Mutations in a minibinder against PaaI thioesterase

The target was PaaI thioesterase from Alphaproteobacteria.

Target sequence: MSVQKPVEDANPPANPPAGFKPHSRRSPFTDPFEPLFARIDAGHYSLGTRLRPVHCNSRGLVHGGFIATLADNGMGLCCGLALSEAGRKILGMVTVNLAVDYVGQAQVGDWLETQSTVIKLGGSLAFLETRLVSNGITVARANATFKVKTA

Starting binder sequence: QDERERRAELRAEIARIERMIRKFMQLLEEAESEKSSDSEEEDDDDLDGYRDFLRELIEMLEDLLEALRAALS

The predicted pose of the binder on its target:
Amino acid sequence: MSVQKPVEDANPPANPPAGFKPHSRRSPFTDPFEPLFARIDAGHYSLGTRLRPVHCNSRGLVHGGFIATLADNGMGLCCGLALSEAGRKILGMVTVNLAVDYVGQAQVGDWLETQSTVIKLGGSLAFLETRLVSNGITVARANATFKVKTA
Amino acid sequence: QDERERRAELRAEIARIERMIRKFMQLLEEAESEKSSDSEEEDDDDLDGYRDFLRELIEMLEDLLEALRAALS
Repeated sequence: MSVQKPVEDANPPANPPAGFKPHSRRSPFTDPFEPLFARIDAGHYSLGTRLRPVHCNSRGLVHGGFIATLADNGMGLCCGLALSEAGRKILGMVTVNLAVDYVGQAQVGDWLETQSTVIKLGGSLAFLETRLVSNGITVARANATFKVKTA
Repeated sequence: QDERERRAELRAEIARIERMIRKFMQLLEEAESEKSSDSEEEDDDDLDGYRDFLRELIEMLEDLLEALRAALS
């Protein structure tokens, strides 16, 4: 008897790594990708999620557009942390450059996180970089420039 | 000797996190006391987002601080 195996649950449990807390900032663009989790570590801001079909293409591999989304948001939040640490009130922040190098793959069920750092925090321009890591393996690296308005 | 260095590093990190929390609370208090001018765009919606961001940062830092203090004991 050939029984087609049931399609496994498409939504694995979130199970974030130690230290990650639910990230509750709302955004219409990122809300469909929730839940997202954040961790602050010495010198790093990490934004991550357990990959679900919404993050992936039809073959269950993480979509490059989602990698870019997570990179942009992870670096942006890292920038916000750095500006706040510097005592600068954030009046506006927009991405003016985003470059992503896709060097690996991740699939449904894998944990994916950014590991972002500030390259340069200027008066009106901030430069950040990040690695997107899944199971200890880099799947992308990115850098971004943000135009910031602060007080 | 390695233990002494480790504890000194933990104490320094704890102090840094405590300073960050104080700074962020000050920024939050200032943001809450300010009023948007009539010449700006929409009223306080942008400030609400900023305040929420600061509150989340403070919460995450307080959790980190608790973990660091436990590691020091």

All structures were generated by a model, and the effects on binding were predicted from them rather than measured.

The first mutant combined Glu9Ala, Glu40Ser and Tyr50Gln in the binder. Tyr50, on helix 2, lay against target Lys89 and Ile90, while Glu9 on helix 1 and Glu40 in the connecting loop had no lasting contacts. The combination was expected to hurt binding, so the starting design remained the incumbent. No reliable bound arrangement emerged, leaving the cause unresolved.

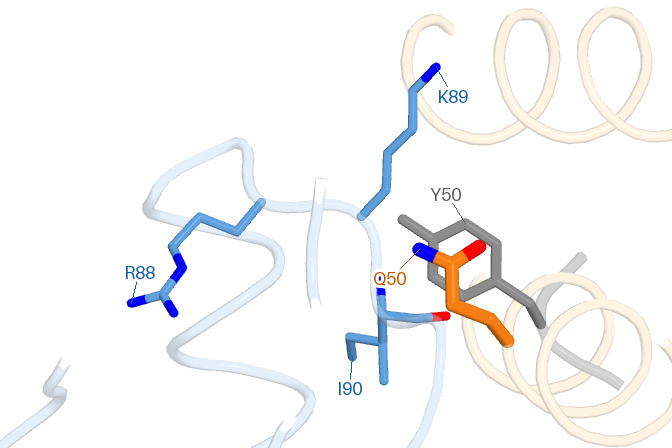
Tyr50Gln, with the old side chain in gray, the new one in orange, and target Arg88, Lys89 and Ile90 in blue. Throughout, dashed lines are the polar contacts of just the one model drawn; the text follows the consensus of the predictions, so the two can differ.

Glu34Trp and Phe53Gln came next. Glu34 on helix 1 formed a salt bridge with target Lys89, and Phe53 on helix 2 rested on Leu77 and Gly80 of a target helix. Expected to hurt badly, the pair was dropped. The mutant could not be placed with confidence, perhaps because it both lost a charge pair and put a polar amide on a nonpolar surface.

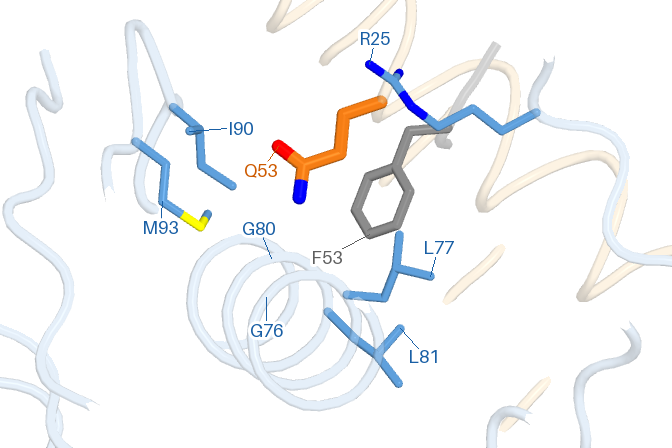
Phe53Gln beside target Leu77, Gly80 and Leu81.

Asp46Ala and Leu47Phe altered the early part of helix 2, where Asp46 had no steady partner and Leu47 grazed target Lys89. This mutant was expected to help and became the incumbent. Neither new residue held a contact, so the interface did not explain the gain. Alanine may have steadied the helix in an acidic stretch.

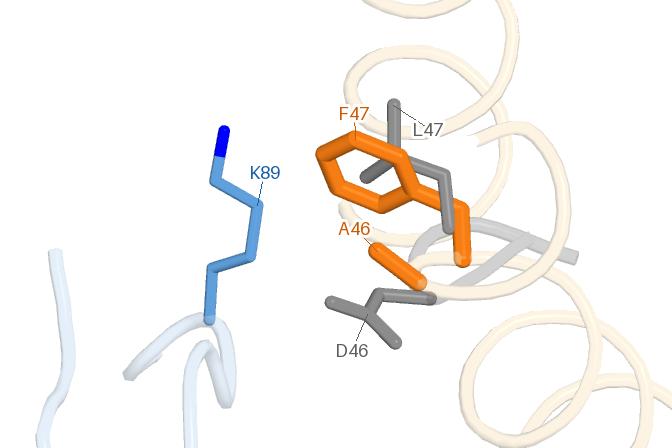
Leu47Phe and Asp46Ala with target Lys89.

Met20Asn was paired with Phe53Ile. Met20 on helix 1 leaned on target Glu85, and Phe53 covered target Leu77, Gly80 and Leu81. These mutations were expected to hurt greatly and were discarded. No dependable complex was obtained. Isoleucine may have covered the target helix less well than a flat ring, although the shorter, polar Asn20 could also have been responsible.

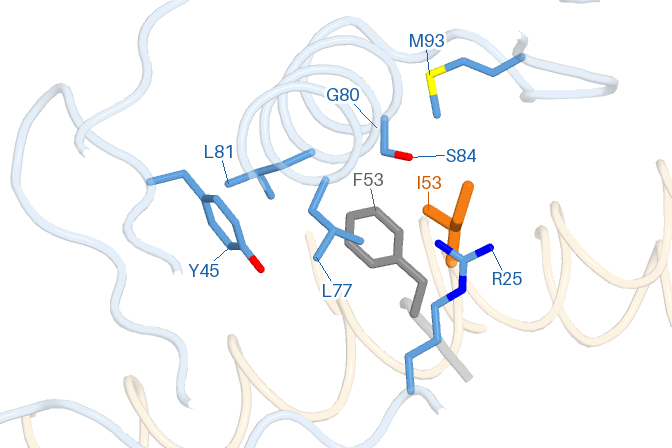
Phe53Ile near target Tyr45, Leu77, Gly80 and Leu81.

Glu34Ala and Tyr50Phe changed two neighbors of target Lys89: Glu34 paired with its charge, and Tyr50 touched both it and target Ile90. The incumbent stayed, as the changes were expected to hurt severely. The mutant's placement was uncertain. Removing both a carboxylate and a hydroxyl may have left too few polar partners for this target loop.

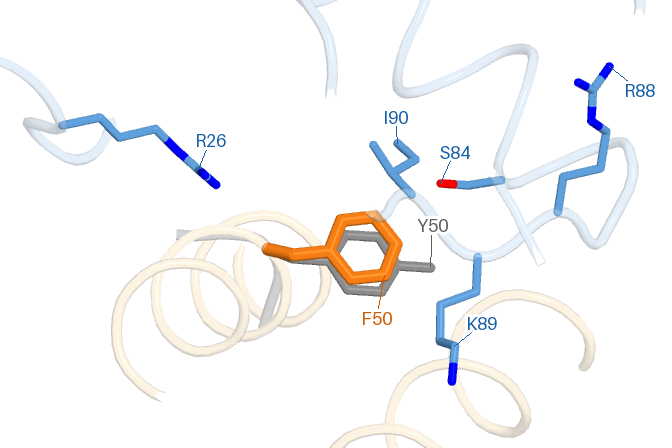
Tyr50Phe, overlaid on the incumbent's pose, with target Ser84, Lys89 and Ile90.

Tyr50Gln was then tried with Leu64Gln, also on helix 2. Tyr50 still lay against target Lys89 and Ile90, and Leu64 only brushed target Ile40. This pair was expected to help, and both mutations were carried forward. Gln50 kept the packing and added hydrogen bonds to target Ser84 and the backbone of target Arg88 and Ile90. Gln64 bonded to the backbone of target Ile40, and binder Phe53 reached target Tyr45. Amides both donate and accept hydrogen bonds, which probably suited this exposed backbone. Given the first mutant, however, any benefit of Gln50 seemed to depend on the accompanying sequence.

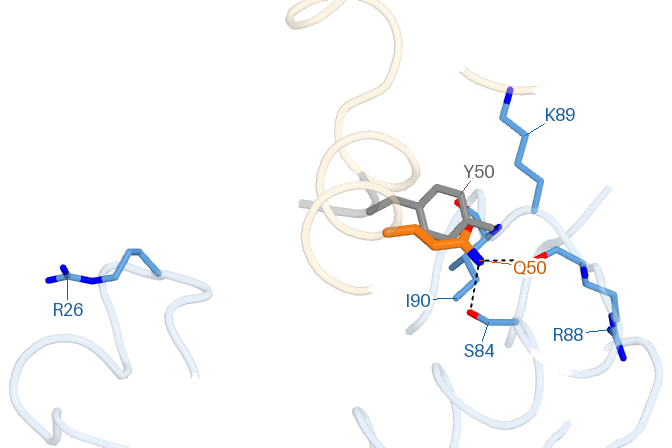
Tyr50Gln among target Ser84, Arg88, Lys89 and Ile90.

Leu54Ala shortened a helix 2 residue that made only glancing contact with target Ser84. This single mutation was expected to hurt substantially and was rejected. No convincing binding mode remained, which so slight a contact did not explain. Leucine may instead have supported the packing between the binder's helices.

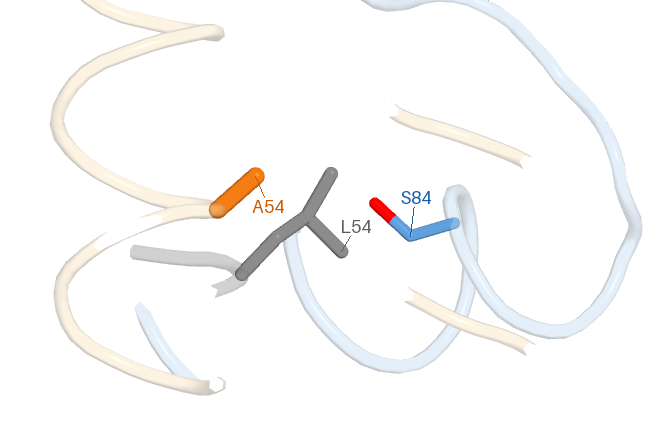
Leu54Ala with target Ser84.

Glu56Asp, Leu57Phe and Ala67Asp all fell on helix 2. Glu56 hydrogen-bonded to target Ser24, Leu57 sat against target Ile40 and Leu81, and Ala67 had no regular partner. Together they were expected to hurt considerably, and none was kept. Asp56 bonded to target Ser24 and the Arg25 backbone, Phe57 met target Gly80 and Leu81, and Asp67 formed a salt bridge with target Lys21. The binder shifted, however, separating its Phe53 from target Tyr45 and Leu81 and its Met60 from target Lys21. The new contacts apparently did not compensate for the disturbed packing.

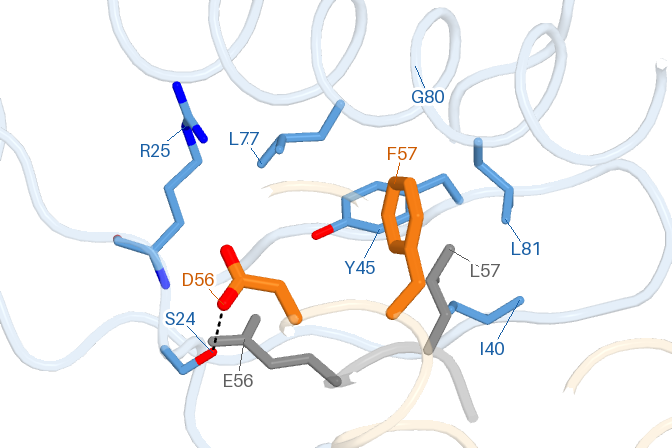
Leu57Phe and Glu56Asp with target Ser24, Arg25, Ile40 and Leu81.

Another mutant carried Met20Leu and Ala31Ile on helix 1 and Glu59Arg on helix 2. Of the old residues, only Met20 had a steady contact, with target Glu85. The set was expected to help and entered the incumbent. Leu20 retained that contact, Ile31 reached target Lys89, and Arg59 skimmed target Ser24. Added nonpolar contact with the lysine's long side chain may have contributed, but no mutation was tested alone.

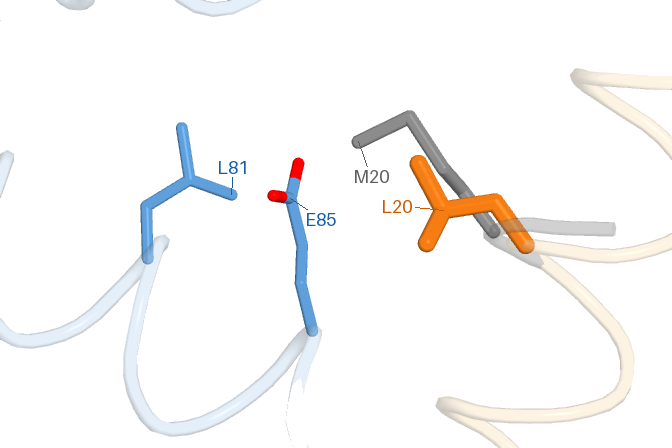
Met20Leu beside target Leu81 and Glu85.

Gly49Glu added a side chain at a helix 2 position with no persistent target contact. It was expected to help and was retained. Glu49 formed a salt bridge with target Arg25, while binder Glu56 stopped packing against target His23. The charge pair was the likely benefit, and replacing flexible glycine may also have stabilized the helix.

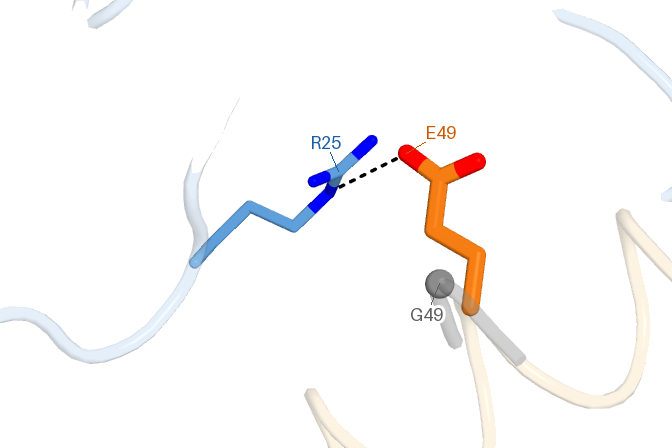
Gly49Glu with target Arg25.

Leu57Phe and Ala67Asp returned, now with Asp52Gly on the same helix. Leu57 touched target Ile40 and Leu81, whereas Asp52 and Ala67 lacked stable contacts. The mutant was expected to hurt and was set aside. Phe57 spread over target Ile40, Tyr45, Gly80 and Leu81, but Gly52 and Asp67 found no partner. Binder Phe53 again lost target Tyr45 and Leu81, suggesting that the two rings competed for one surface, though glycine may also have weakened the helix.

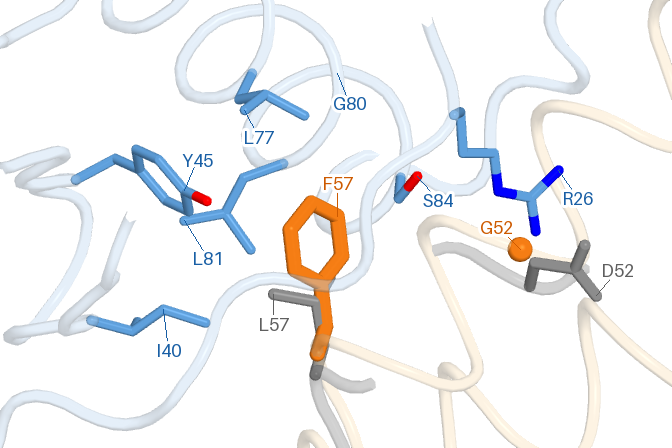
Leu57Phe and Asp52Gly with target Ile40, Tyr45, Gly80 and Leu81.

Asp63Glu lengthened a helix 2 residue that was salt-bridged to target Lys21. It was expected to make little difference, and the incumbent kept aspartate. Glu63 made the same contacts, so charge probably mattered more than reach.

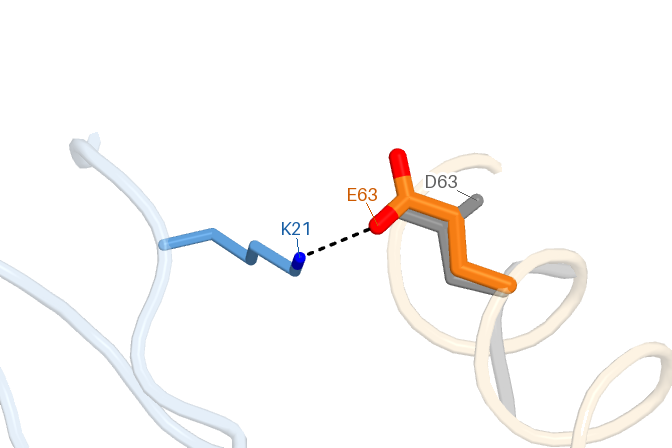
Asp63Glu beside target Lys21.

Phe24Tyr and Leu27Tyr were introduced on helix 1, where Phe24 contacted target Leu81, Ser84 and Glu85, and Leu27 contacted target Ser84 and Gly87. The two were expected to hurt sharply and were not adopted. The model found no trustworthy placement, possibly because the close fit at the end of the target helix left no room for extra bulk or hydroxyl groups.

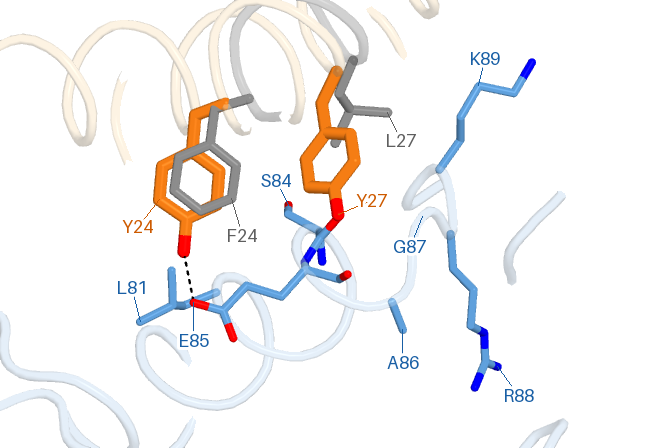
Leu27Tyr and Phe24Tyr with target Leu81, Ser84, Glu85 and Gly87.

Asp2Thr accompanied Met60Ile. Asp2, near the amino terminus, had no consistent contact, while Met60 on helix 2 spanned target Lys21, Ala38, Arg39 and Ile40. The pair was expected neither to help nor to hurt, leaving the incumbent in place. Ile60 touched only target Lys21 and Ile40, and binder Phe53 lost target Tyr45. A shorter hydrophobic side chain nonetheless appeared adequate.

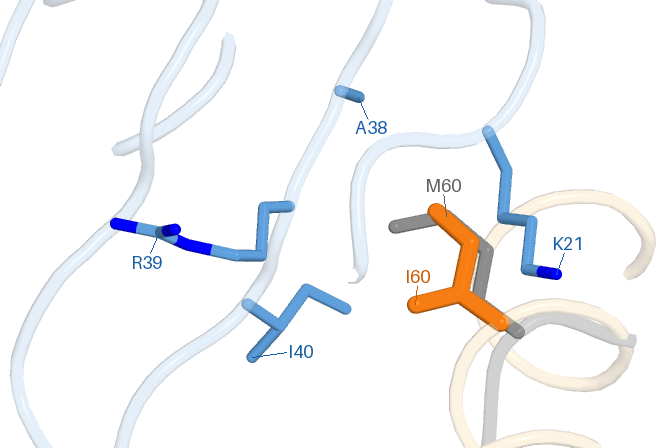
Met60Ile with target Lys21, Ala38, Arg39 and Ile40.

Lys23Arg and Glu56Ser changed a residue on each helix. Lys23 hydrogen-bonded to the backbone of target Glu85, and Glu56 to target His23 and Ser24. Predicted binding was about the same, so neither was taken up. Arg23 preserved the backbone bond, whereas Ser56 scarcely reached target Ser24 and binder Met60 lost target Arg39. The Glu56 hydrogen bonds thus seemed dispensable in this setting.

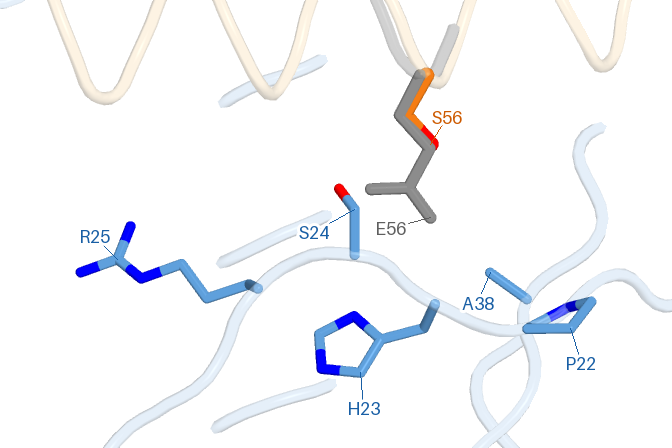
Glu56Ser near target His23, Ser24 and Arg25.

Glu56Ser was also combined with Leu27Gln and Gln50Val. Glu56 had the same partners as before, Leu27 rested on target Ser84 and Gly87, and Gln50 bonded to target Ser84 and the backbone of target Arg88 and Ile90. This mutant was expected to hurt heavily and was rejected. It had no well-defined bound position. Because Ser56 had been tolerated, the likelier causes were the polar Gln27 or Val50, whose side chain cannot form hydrogen bonds.

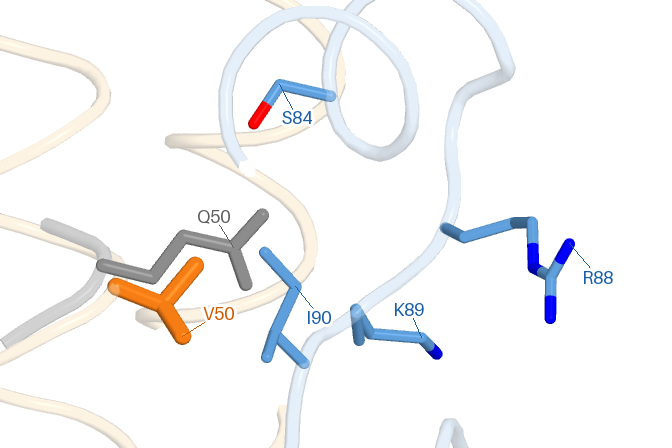
Gln50Val, overlaid on the incumbent's pose, with target Ser84, Arg88 and Ile90.

The best design was therefore the incumbent established by Gly49Glu, which also carried Met20Leu, Ala31Ile, Asp46Ala, Leu47Phe, Tyr50Gln, Glu59Arg and Leu64Gln. Together these mutations were expected to help greatly relative to the start. In its confidently modelled interface, binder Asp43, Ala46 and Phe47 also lay against target Leu91.

Final binder sequence: QDERERRAELRAEIARIERLIRKFMQLLEEIESEKSSDSEEEDDDAFDEQRDFLRELIRMLEDQLEALRAALS

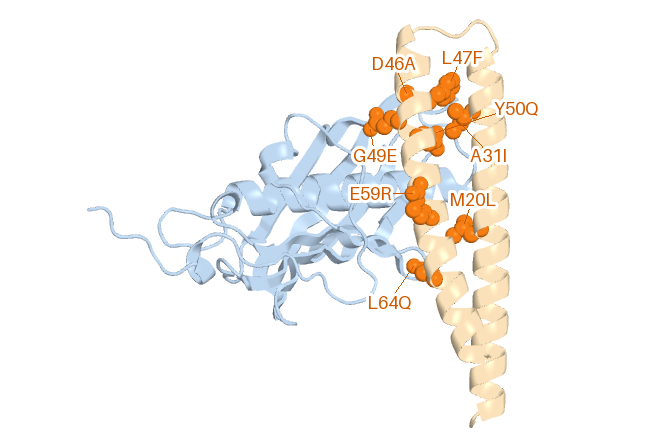
The final complex, with the target in pale blue, the binder in pale orange and the mutated side chains as orange spheres.

Overall, the predictions favored a hydrophobic binder face over the target helix from Leu77 to Glu85 and the strand around target Ile40. This face comprised phenylalanine at binder positions 24 and 53, leucine at 20, 27 and 57, and methionine or isoleucine at 60, with Leu54 as a probable support. Around it, they favored acidic residues at 34, 49 and 63, opposite target Lys89, Arg25 and Lys21 respectively, and glutamines at 50 and 64 to engage the target backbone. Of these polar choices, only Glu49 was isolated as a gain. The changes to avoid, mostly inferred from combined mutations, were removing the ring at 53, shortening Leu54, placing a ring at 57, putting tyrosines at 24 and 27, making 20 or 27 polar, and leaving the side chain at 50 unable to hydrogen-bond.